# Side-chain edits in an antibody Fv against a HicB-like antitoxin

The starting design is an antibody Fv modelled against a bacterial HicB-like antitoxin domain protein. Its heavy chain (HC) lies mainly along a target helix, while its light chain (LC) meets a neighbouring strand and loops.

Target sequence: MKYAVVFEKAANNWGTYVPDLPGCITTAPTLEDARRLIAEAIEFHIEGLRLHGYPVPAPIAVAETVEVKAA

Starting design: VH: QVELVQSGAEVKKPGESLKISCKGSGYTRKLRQVGWVRQAPGKGLEWMGIIFLVISYARYSPSFQGQVTISADKSISTAYLQWSSLKASDTAMYYCARLGGGYFAGGLEYWGQGTLVTVSS VL: DIALTQPASVSGSPGQSITISCTGTSSDVEFWNFISWYQQHPGKAPKLMIYEVSLRLSGVSNRFSGSKSGNTASLTISGLQAEDEADYYCSSPILKEQRFVFGGGTKLTVL

Backbone model:
Amino acid sequence: MKYAVVFEKAANNWGTYVPDLPGCITTAPTLEDARRLIAEAIEFHIEGLRLHGYPVPAPIAVAETVEVKAA
Amino acid sequence: QVELVQSGAEVKKPGESLKISCKGSGYTRKLRQVGWVRQAPGKGLEWMGIIFLVISYARYSPSFQGQVTISADKSISTAYLQWSSLKASDTAMYYCARLGGGYFAGGLEYWGQGTLVTVSS
Amino acid sequence: DIALTQPASVSGSPGQSITISCTGTSSDVEFWNFISWYQQHPGKAPKLMIYEVSLRLSGVSNRFSGSKSGNTASLTISGLQAEDEADYYCSSPILKEQRFVFGGGTKLTVL
């Protein structure tokens, strides 16, 4: 099961969110830390949903980059 | 079964140092993160901060930044809350807590029994 | 600057329904989508009852229900019982700061 993630650079850290899992958001001091933390957060989020009998949202989002013309 | 077990009550004088602990067992033996909540006598709940064990990273509420240290020892499934110099205003009940499912959106599902810290001259 | 305001106390008789409000100034939709409610009996740790506005944890009675409208979340307890007498706190995370905001708490008295 693969969930798309989005990493956002902020002034002092990295924010990460998961389009298919609302509220699954983390922050970390570096991108490497952000990758590790969001991986754990996704597993924990899904584990909690299953433990409490709620459905796990399907991974339907895809994230890509698109080249655009810039001046 | 999730259990967070905190160290016992403390009676201290102003200026003394203190380190209290929160140990996970059962399901919480893998402490992925541990938060700390303060409750002054007769008052409400206050968020202090959280540590993420996988990256050894602590985040603090603005009111507590620089006032306490949150740390952990992953090898013994234990988190710590520490003061270098206690004040009378630090008298409170201190709870450790762990997130449930839904991460932060799911709230604080698992709580320790609390550690009463009394600081009096 | 985010705060959650609750009434200091509410009361009701056994068998009645009561509602505890939780009002704030945040315009962030996610903040209001992730309201949780905690019950705290004297001398005990808080207990998470409801998260994501209206989702009950396993083992929580269906007498407890949550809702929201605008910048107000509400906890309703139907069929009041003596053991419901406790302090109740609303809370929500500021997700990007990885921290919680708690309401001031409401003391429920069952007459």

Numbering runs sequentially along each chain, without an antibody scheme, and residues lacking an HC or LC tag belong to the target. All structures and binding changes here are computed, with nothing measured at the bench.

CDR-H2 sits against Asp33, Arg36, Leu37 and Glu40. Further along the helix, HC Arg32, HC Arg98, HC Leu99 and HC Tyr103 surround Phe44, while CDR-L3 covers the strand from Ile25 to Thr27. Each candidate is made from, and compared with, the best design so far, called the template.

1. Could HC Gly102Pro weaken the interaction with the target? Unlikely; it is predicted to strengthen it. The CDR-H3 glycine only grazes His45, whereas proline rests against His45 and Leu49. HC Gln33 also gains contact with Phe44, and HC Tyr57 with Ala28. The ring probably adds nonpolar surface while steadying the loop. This edit joins the template.

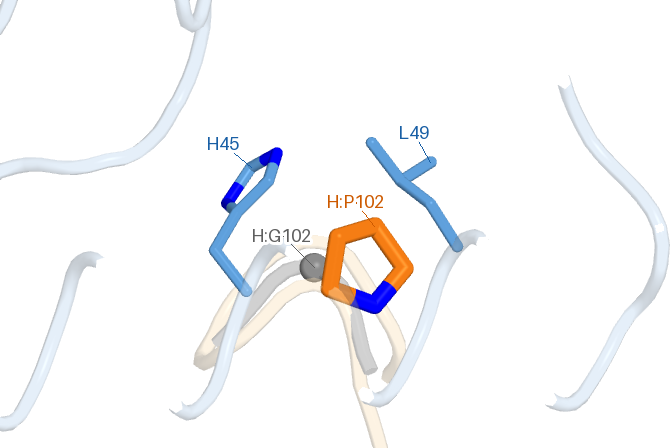
HC Gly102Pro beside His45 and Leu49, with the old side chain in gray, the new in orange and target residues in blue. The close-ups each come from a single predicted structure, whose polar contacts are dashed; a bond that most other predictions lack is treated as absent in the text.

2. Does HC Ile55Arg/LC Tyr51Ile weaken predicted binding? Yes, severely. In the template, HC Ile55 in CDR-H2 lies against Asp33, Arg36 and Leu37, and the framework residue LC Tyr51 brushes His52 and Tyr54. The candidate cannot be placed reliably on the target. A positive charge near Arg36 may be unwelcome, but the effects of the two edits cannot be separated.

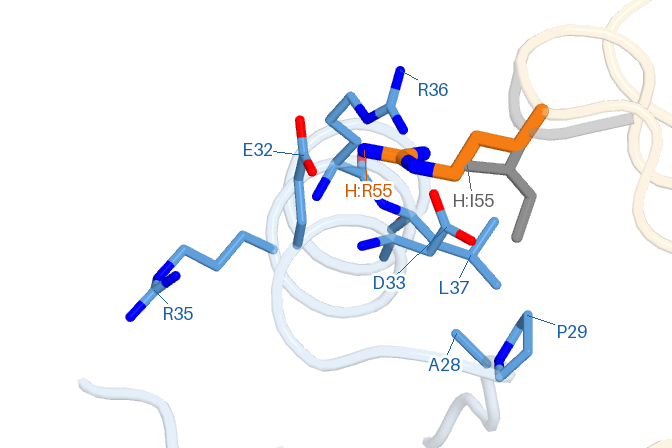
HC Ile55Arg, overlaid on the template's pose, near Asp33, Arg36 and Leu37.

3. If LC Phe34Glu were made, would binding suffer? Yes, it is expected to. The CDR-L1 phenylalanine covers Gly23 in a target loop, and glutamate finds no lasting contact. Glycine leaves its backbone exposed, which probably suits a flat ring better than a charged group that prefers water.

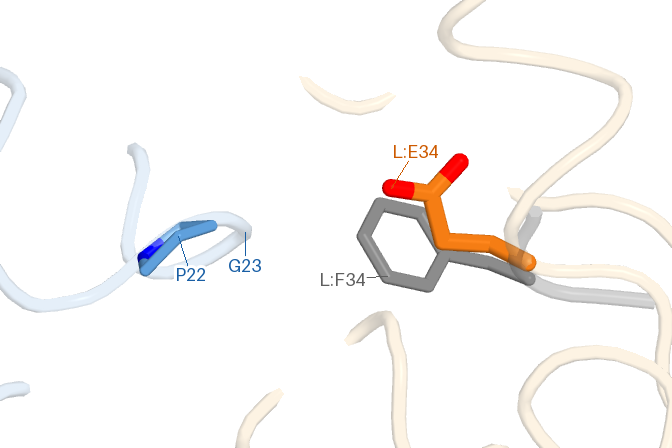
LC Phe34Glu with Pro22 and Gly23.

4. Assume LC Leu95Asp is introduced. Is binding predicted to drop? Yes, sharply. This CDR-L3 leucine meets Ile25 on the strand, and with aspartate no dependable binding arrangement emerges. The likely cost is trading a hydrophobic contact for a charge that is hard to bury.

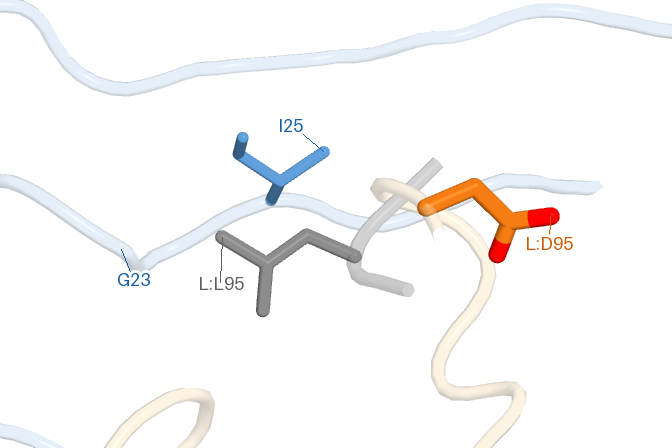
LC Leu95Asp, overlaid on the template's pose, near Gly23 and Ile25.

5. Is the predicted effect of HC Gly101Val on affinity positive, negative or null? Negative. The CDR-H3 glycine skims Phe44, Gly48 and His52. Valine presses against Gly48 and Leu49, and HC Arg32 gains a salt bridge to Glu43. However, HC Pro102 loses Leu49, HC Tyr57 loses Ala28 and LC Leu55 loses Tyr54. Added bulk seems to displace useful contacts elsewhere.

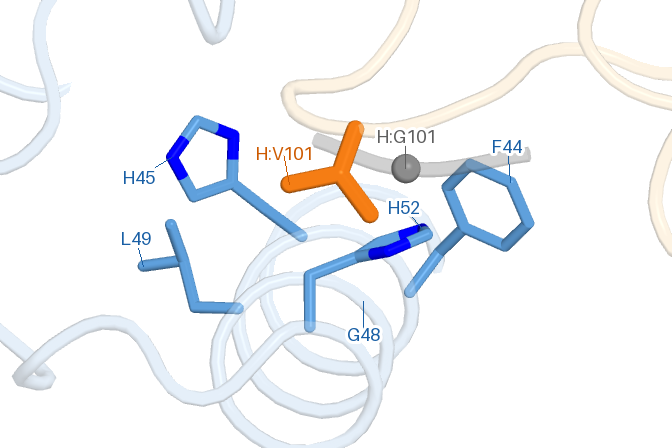
HC Gly101Val with Phe44, Gly48, Leu49 and His52.

6. Could LC Glu30Met weaken the interaction? Yes, it likely does, according to the prediction. The CDR-L1 glutamate only just reaches Ile25. Methionine holds no stable contact, and HC Gln33 slips off Phe44. So faint an original contact does not readily explain the decline.

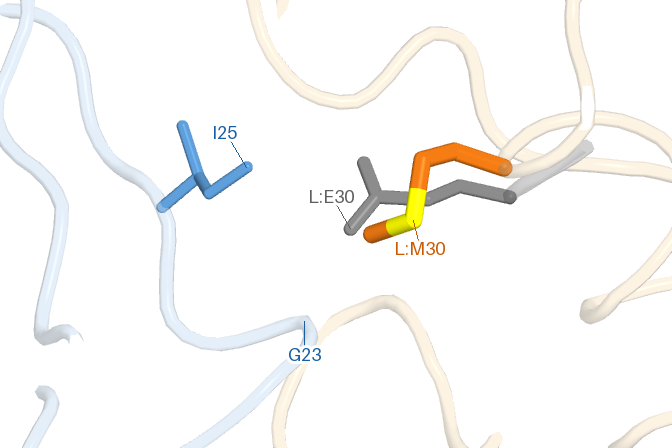
LC Glu30Met with Gly23 and Ile25.

7. Does HC Gly101Pro weaken modelled binding? Yes, it does. Proline sits more firmly on Phe44 and Gly48 than glycine, but HC Gln33 and HC Leu99 lose Phe44, and HC Pro102 again loses Leu49. Together with the valine result, this suggests that the loop needs glycine's small size or backbone freedom to seat its neighbours.

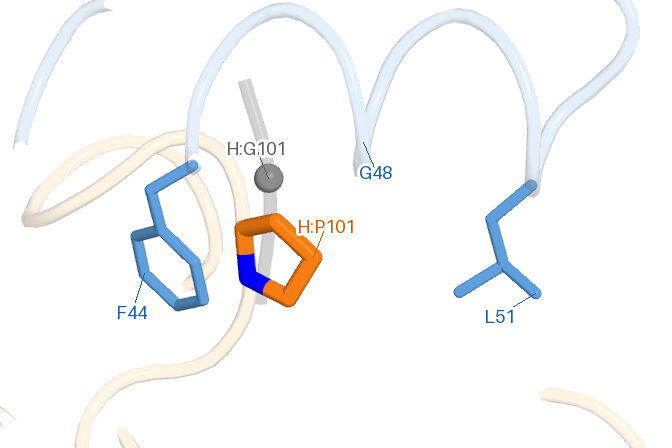
HC Gly101Pro with Phe44, Gly48 and Leu51.

8. If HC Phe52Ala were made, would binding suffer? No, it is predicted to hold about steady. Alanine still touches Leu37 from CDR-H2, while HC Ile55 gains Ala28 and HC Tyr57 gains Thr27. HC Gln33 loses Phe44, and LC Gln98 shifts its hydrogen bonding from Thr27 to the Ile25 backbone. Gains and losses appear to balance, and the template keeps phenylalanine.

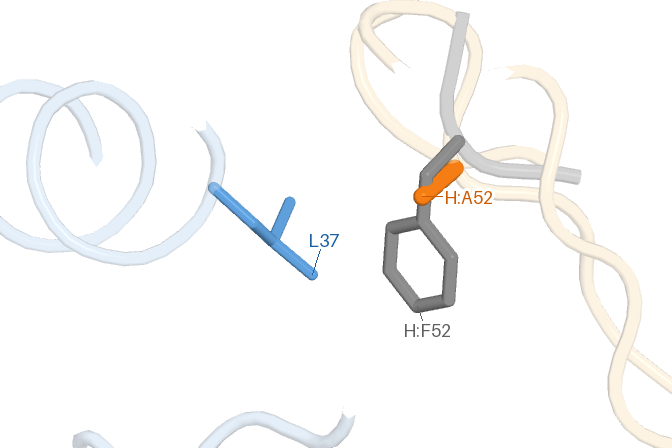
HC Phe52Ala with Leu37.

9. Assume HC Leu53Phe is introduced. Is binding predicted to drop? No, it is predicted to rise. Neither side chain keeps a steady hold on the target, so the contacts offer no explanation. The larger ring might support the shape of CDR-H2. The edit is carried forward alongside HC Gly102Pro.

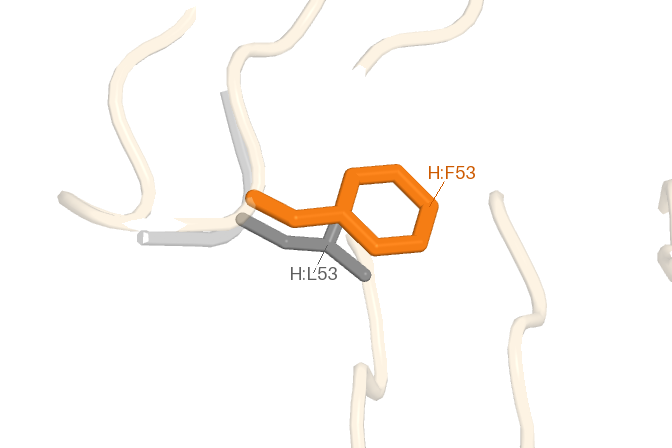
HC Leu53Phe, with no target residue near enough to draw.

10. Is the computed effect of HC Arg29Lys/HC Tyr103Phe on affinity positive, negative or null? Negative. In this template, HC Arg29 in CDR-H1 forms a salt bridge with Glu47 and leans on Phe44 and Leu51; lysine keeps none of this. In CDR-H3, phenylalanine retains tyrosine's contacts with Thr26, Ala41 and Phe44 but loses His45. HC Gln33 also leaves Phe44, and HC Arg59 leaves Thr27. Both edits are conservative, yet either could be responsible.

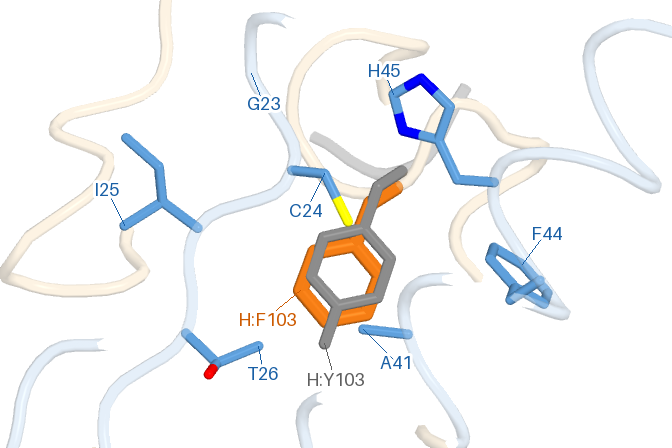
HC Tyr103Phe with Thr26, Ala41, Phe44 and His45.

11. Could HC Arg29Tyr weaken the interaction? Yes, a weaker one is expected. Tyrosine makes no persistent contact, giving up the Glu47 salt bridge and the packing against Phe44 and Leu51. Since lysine also loses these, arginine's reach and flat guanidinium group may matter beyond its charge.

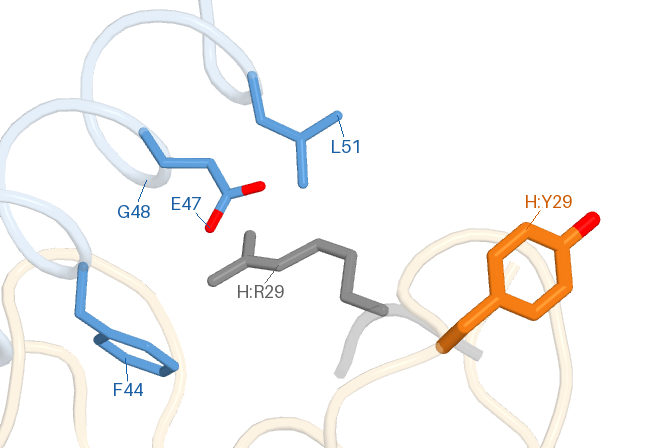
HC Arg29Tyr with Phe44, Glu47 and Leu51.

12. Does HC Tyr57Phe weaken predicted binding? Yes, it does. This CDR-H2 tyrosine spans Ala28 and Pro29 at the end of the strand. Phenylalanine keeps only Pro29, and HC Arg59 loses Thr27. The hydroxyl may help position the ring, although it shows no hydrogen bond to the target.

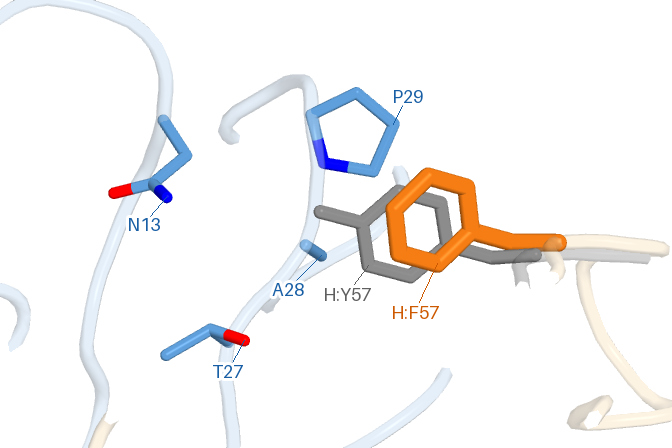
HC Tyr57Phe with Thr27, Ala28 and Pro29.

13. If HC Val54Gly/LC Gln98Trp were made, would binding suffer? Yes, a large loss is predicted. HC Val54 nestles against Leu37 and Glu40, with a backbone hydrogen bond to Arg36. LC Gln98 lies over Thr26 and Thr27 and hydrogen-bonds to the latter's backbone. The candidate yields no trustworthy complex. Glycine may loosen CDR-H2, tryptophan may crowd the strand, or both.

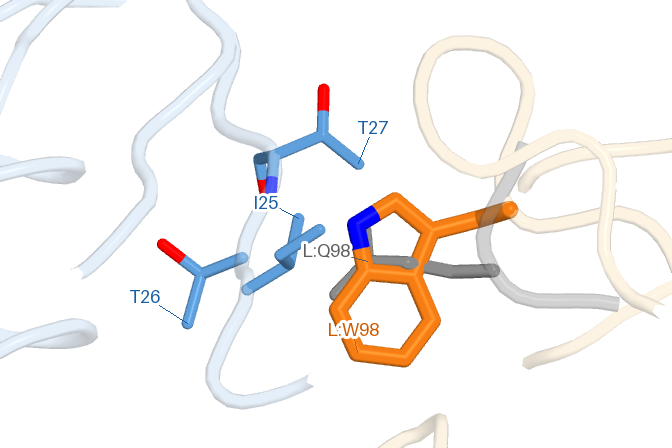
LC Gln98Trp with Ile25, Thr26 and Thr27.

14. Assume HC Ile55Tyr is introduced. Is binding predicted to drop? Yes, steeply. Isoleucine fits against Asp33, Arg36 and Leu37, but with tyrosine the Fv's placement becomes uncertain. This spot probably has little room for a larger side chain, which would also fit the earlier candidate carrying arginine here.

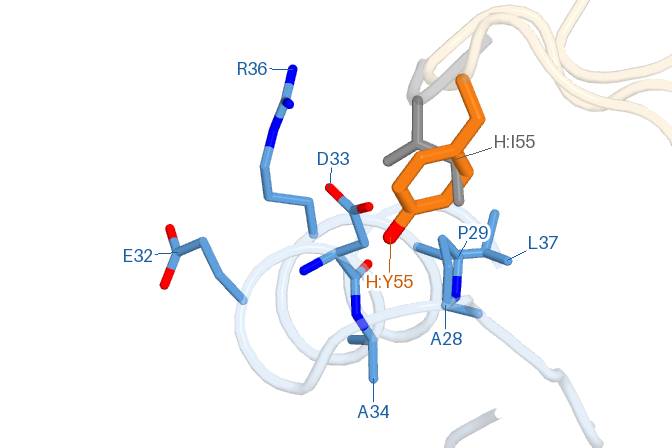
HC Ile55Tyr, overlaid on the template's pose, near Asp33, Arg36 and Leu37.

15. Is the predicted effect of HC Gly101Lys/HC Glu109Val on affinity positive, negative or null? Strongly negative. Lysine puts a long, charged side chain where glycine lies close to the helix, and valine cannot make the hydrogen bond from HC Glu109 in CDR-H3 to His52. Both are plausible costs, but the modelled complex is too uncertain to inspect, and neither edit is tested alone.

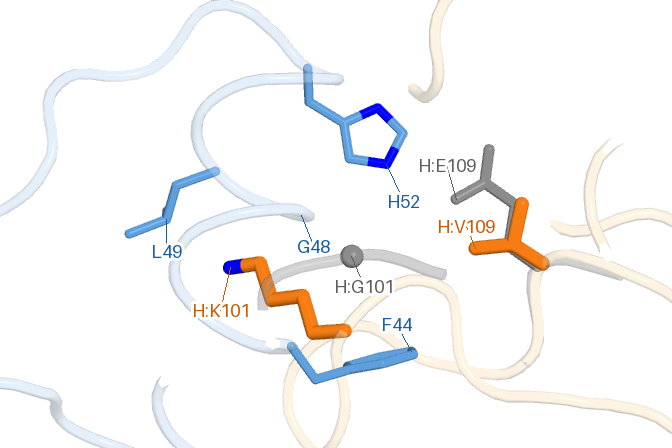
HC Gly101Lys/HC Glu109Val, overlaid on the template's pose, near Phe44, Gly48, Leu49 and His52.

16. Could HC Val54Thr weaken the interaction? Unlikely; predicted binding stays similar. Threonine shares valine's branched shape and preserves the backbone hydrogen bond to Arg36. It exchanges packing against Leu37 and Glu40 for a hydrogen bond to Glu40, apparently an even trade. The template retains valine.

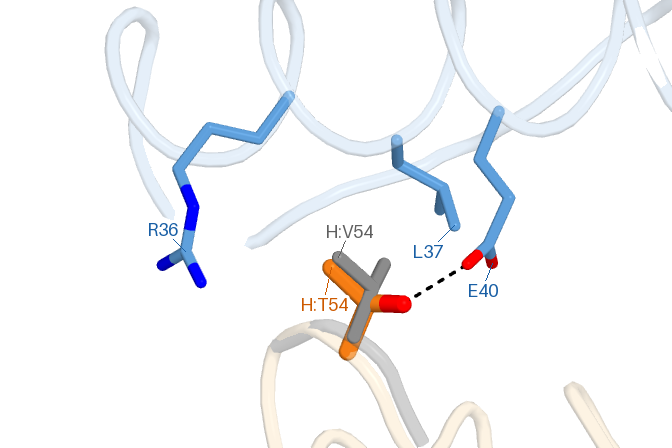
HC Val54Thr with Arg36, Leu37 and Glu40.

17. Does LC Tyr51His/LC Gln98Thr weaken binding? No, it is predicted to strengthen it. Where LC Tyr51 merely brushes His52 and Tyr54, histidine settles against Tyr54 and hydrogen-bonds to it. Threonine keeps glutamine's contact with Thr26 but gives up Thr27, which HC Tyr57 now touches. The closer fit at Tyr54 may drive the gain, though neither edit can be credited separately. Both enter the template.

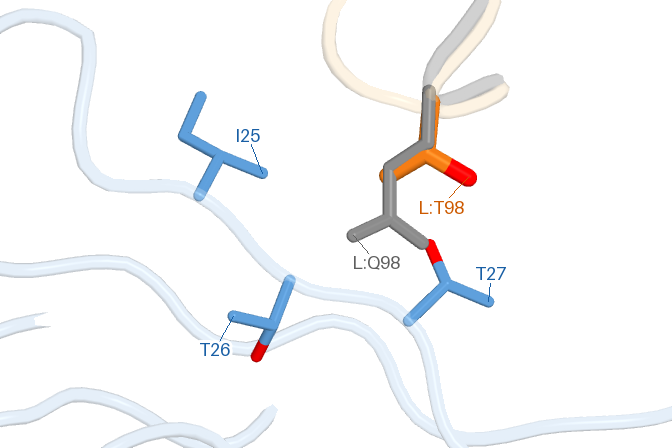
LC Gln98Thr with Ile25, Thr26 and Thr27.

The best design overall is candidate 17, which carries HC Leu53Phe/HC Gly102Pro/LC Tyr51His/LC Gln98Thr. Its predicted binding is far better than the starting design's, and its interface is modelled with confidence.

Final design: VH: QVELVQSGAEVKKPGESLKISCKGSGYTRKLRQVGWVRQAPGKGLEWMGIIFFVISYARYSPSFQGQVTISADKSISTAYLQWSSLKASDTAMYYCARLGGPYFAGGLEYWGQGTLVTVSS VL: DIALTQPASVSGSPGQSITISCTGTSSDVEFWNFISWYQQHPGKAPKLMIHEVSLRLSGVSNRFSGSKSGNTASLTISGLQAEDEADYYCSSPILKETRFVFGGGTKLTVL

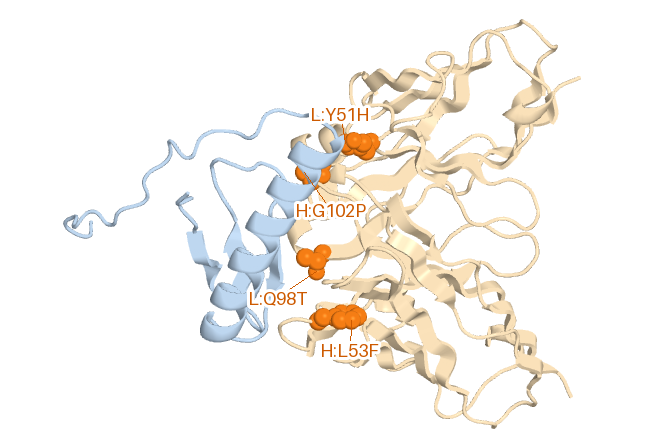
The whole final complex, with the target in pale blue, the binder in pale orange and side chains that differ from the start as orange spheres.

For this target, the predictions favor a binder that encloses Phe44, here with HC Arg32, HC Gln33, HC Arg98, HC Leu99 and HC Tyr103. Polar links flank that patch, from HC Arg32 to Glu47 and from HC Glu109 to His52. CDR-H3 does best with glycine at HC 101, followed by a proline that covers His45 and Leu49. Arginine is preferred at HC 29, although it is not among the final model's steady contacts.

Near Leu37, the predictions favor compact, branched side chains: isoleucine at HC 55 and valine or threonine at HC 54. Tyrosine suits HC 57, phenylalanine at HC 53 seems to help indirectly, and HC 52 tolerates alanine. The light chain does best with hydrophobic LC Phe34 and LC Leu95 over Gly23 and Ile25, and with LC His51 and LC Thr98 as a pair.

The predictions argue against added bulk at HC 55 or HC 101, acidic side chains facing Gly23 and Ile25, and methionine in place of LC Glu30. They also caution against gaining a contact at one position while unseating its neighbours.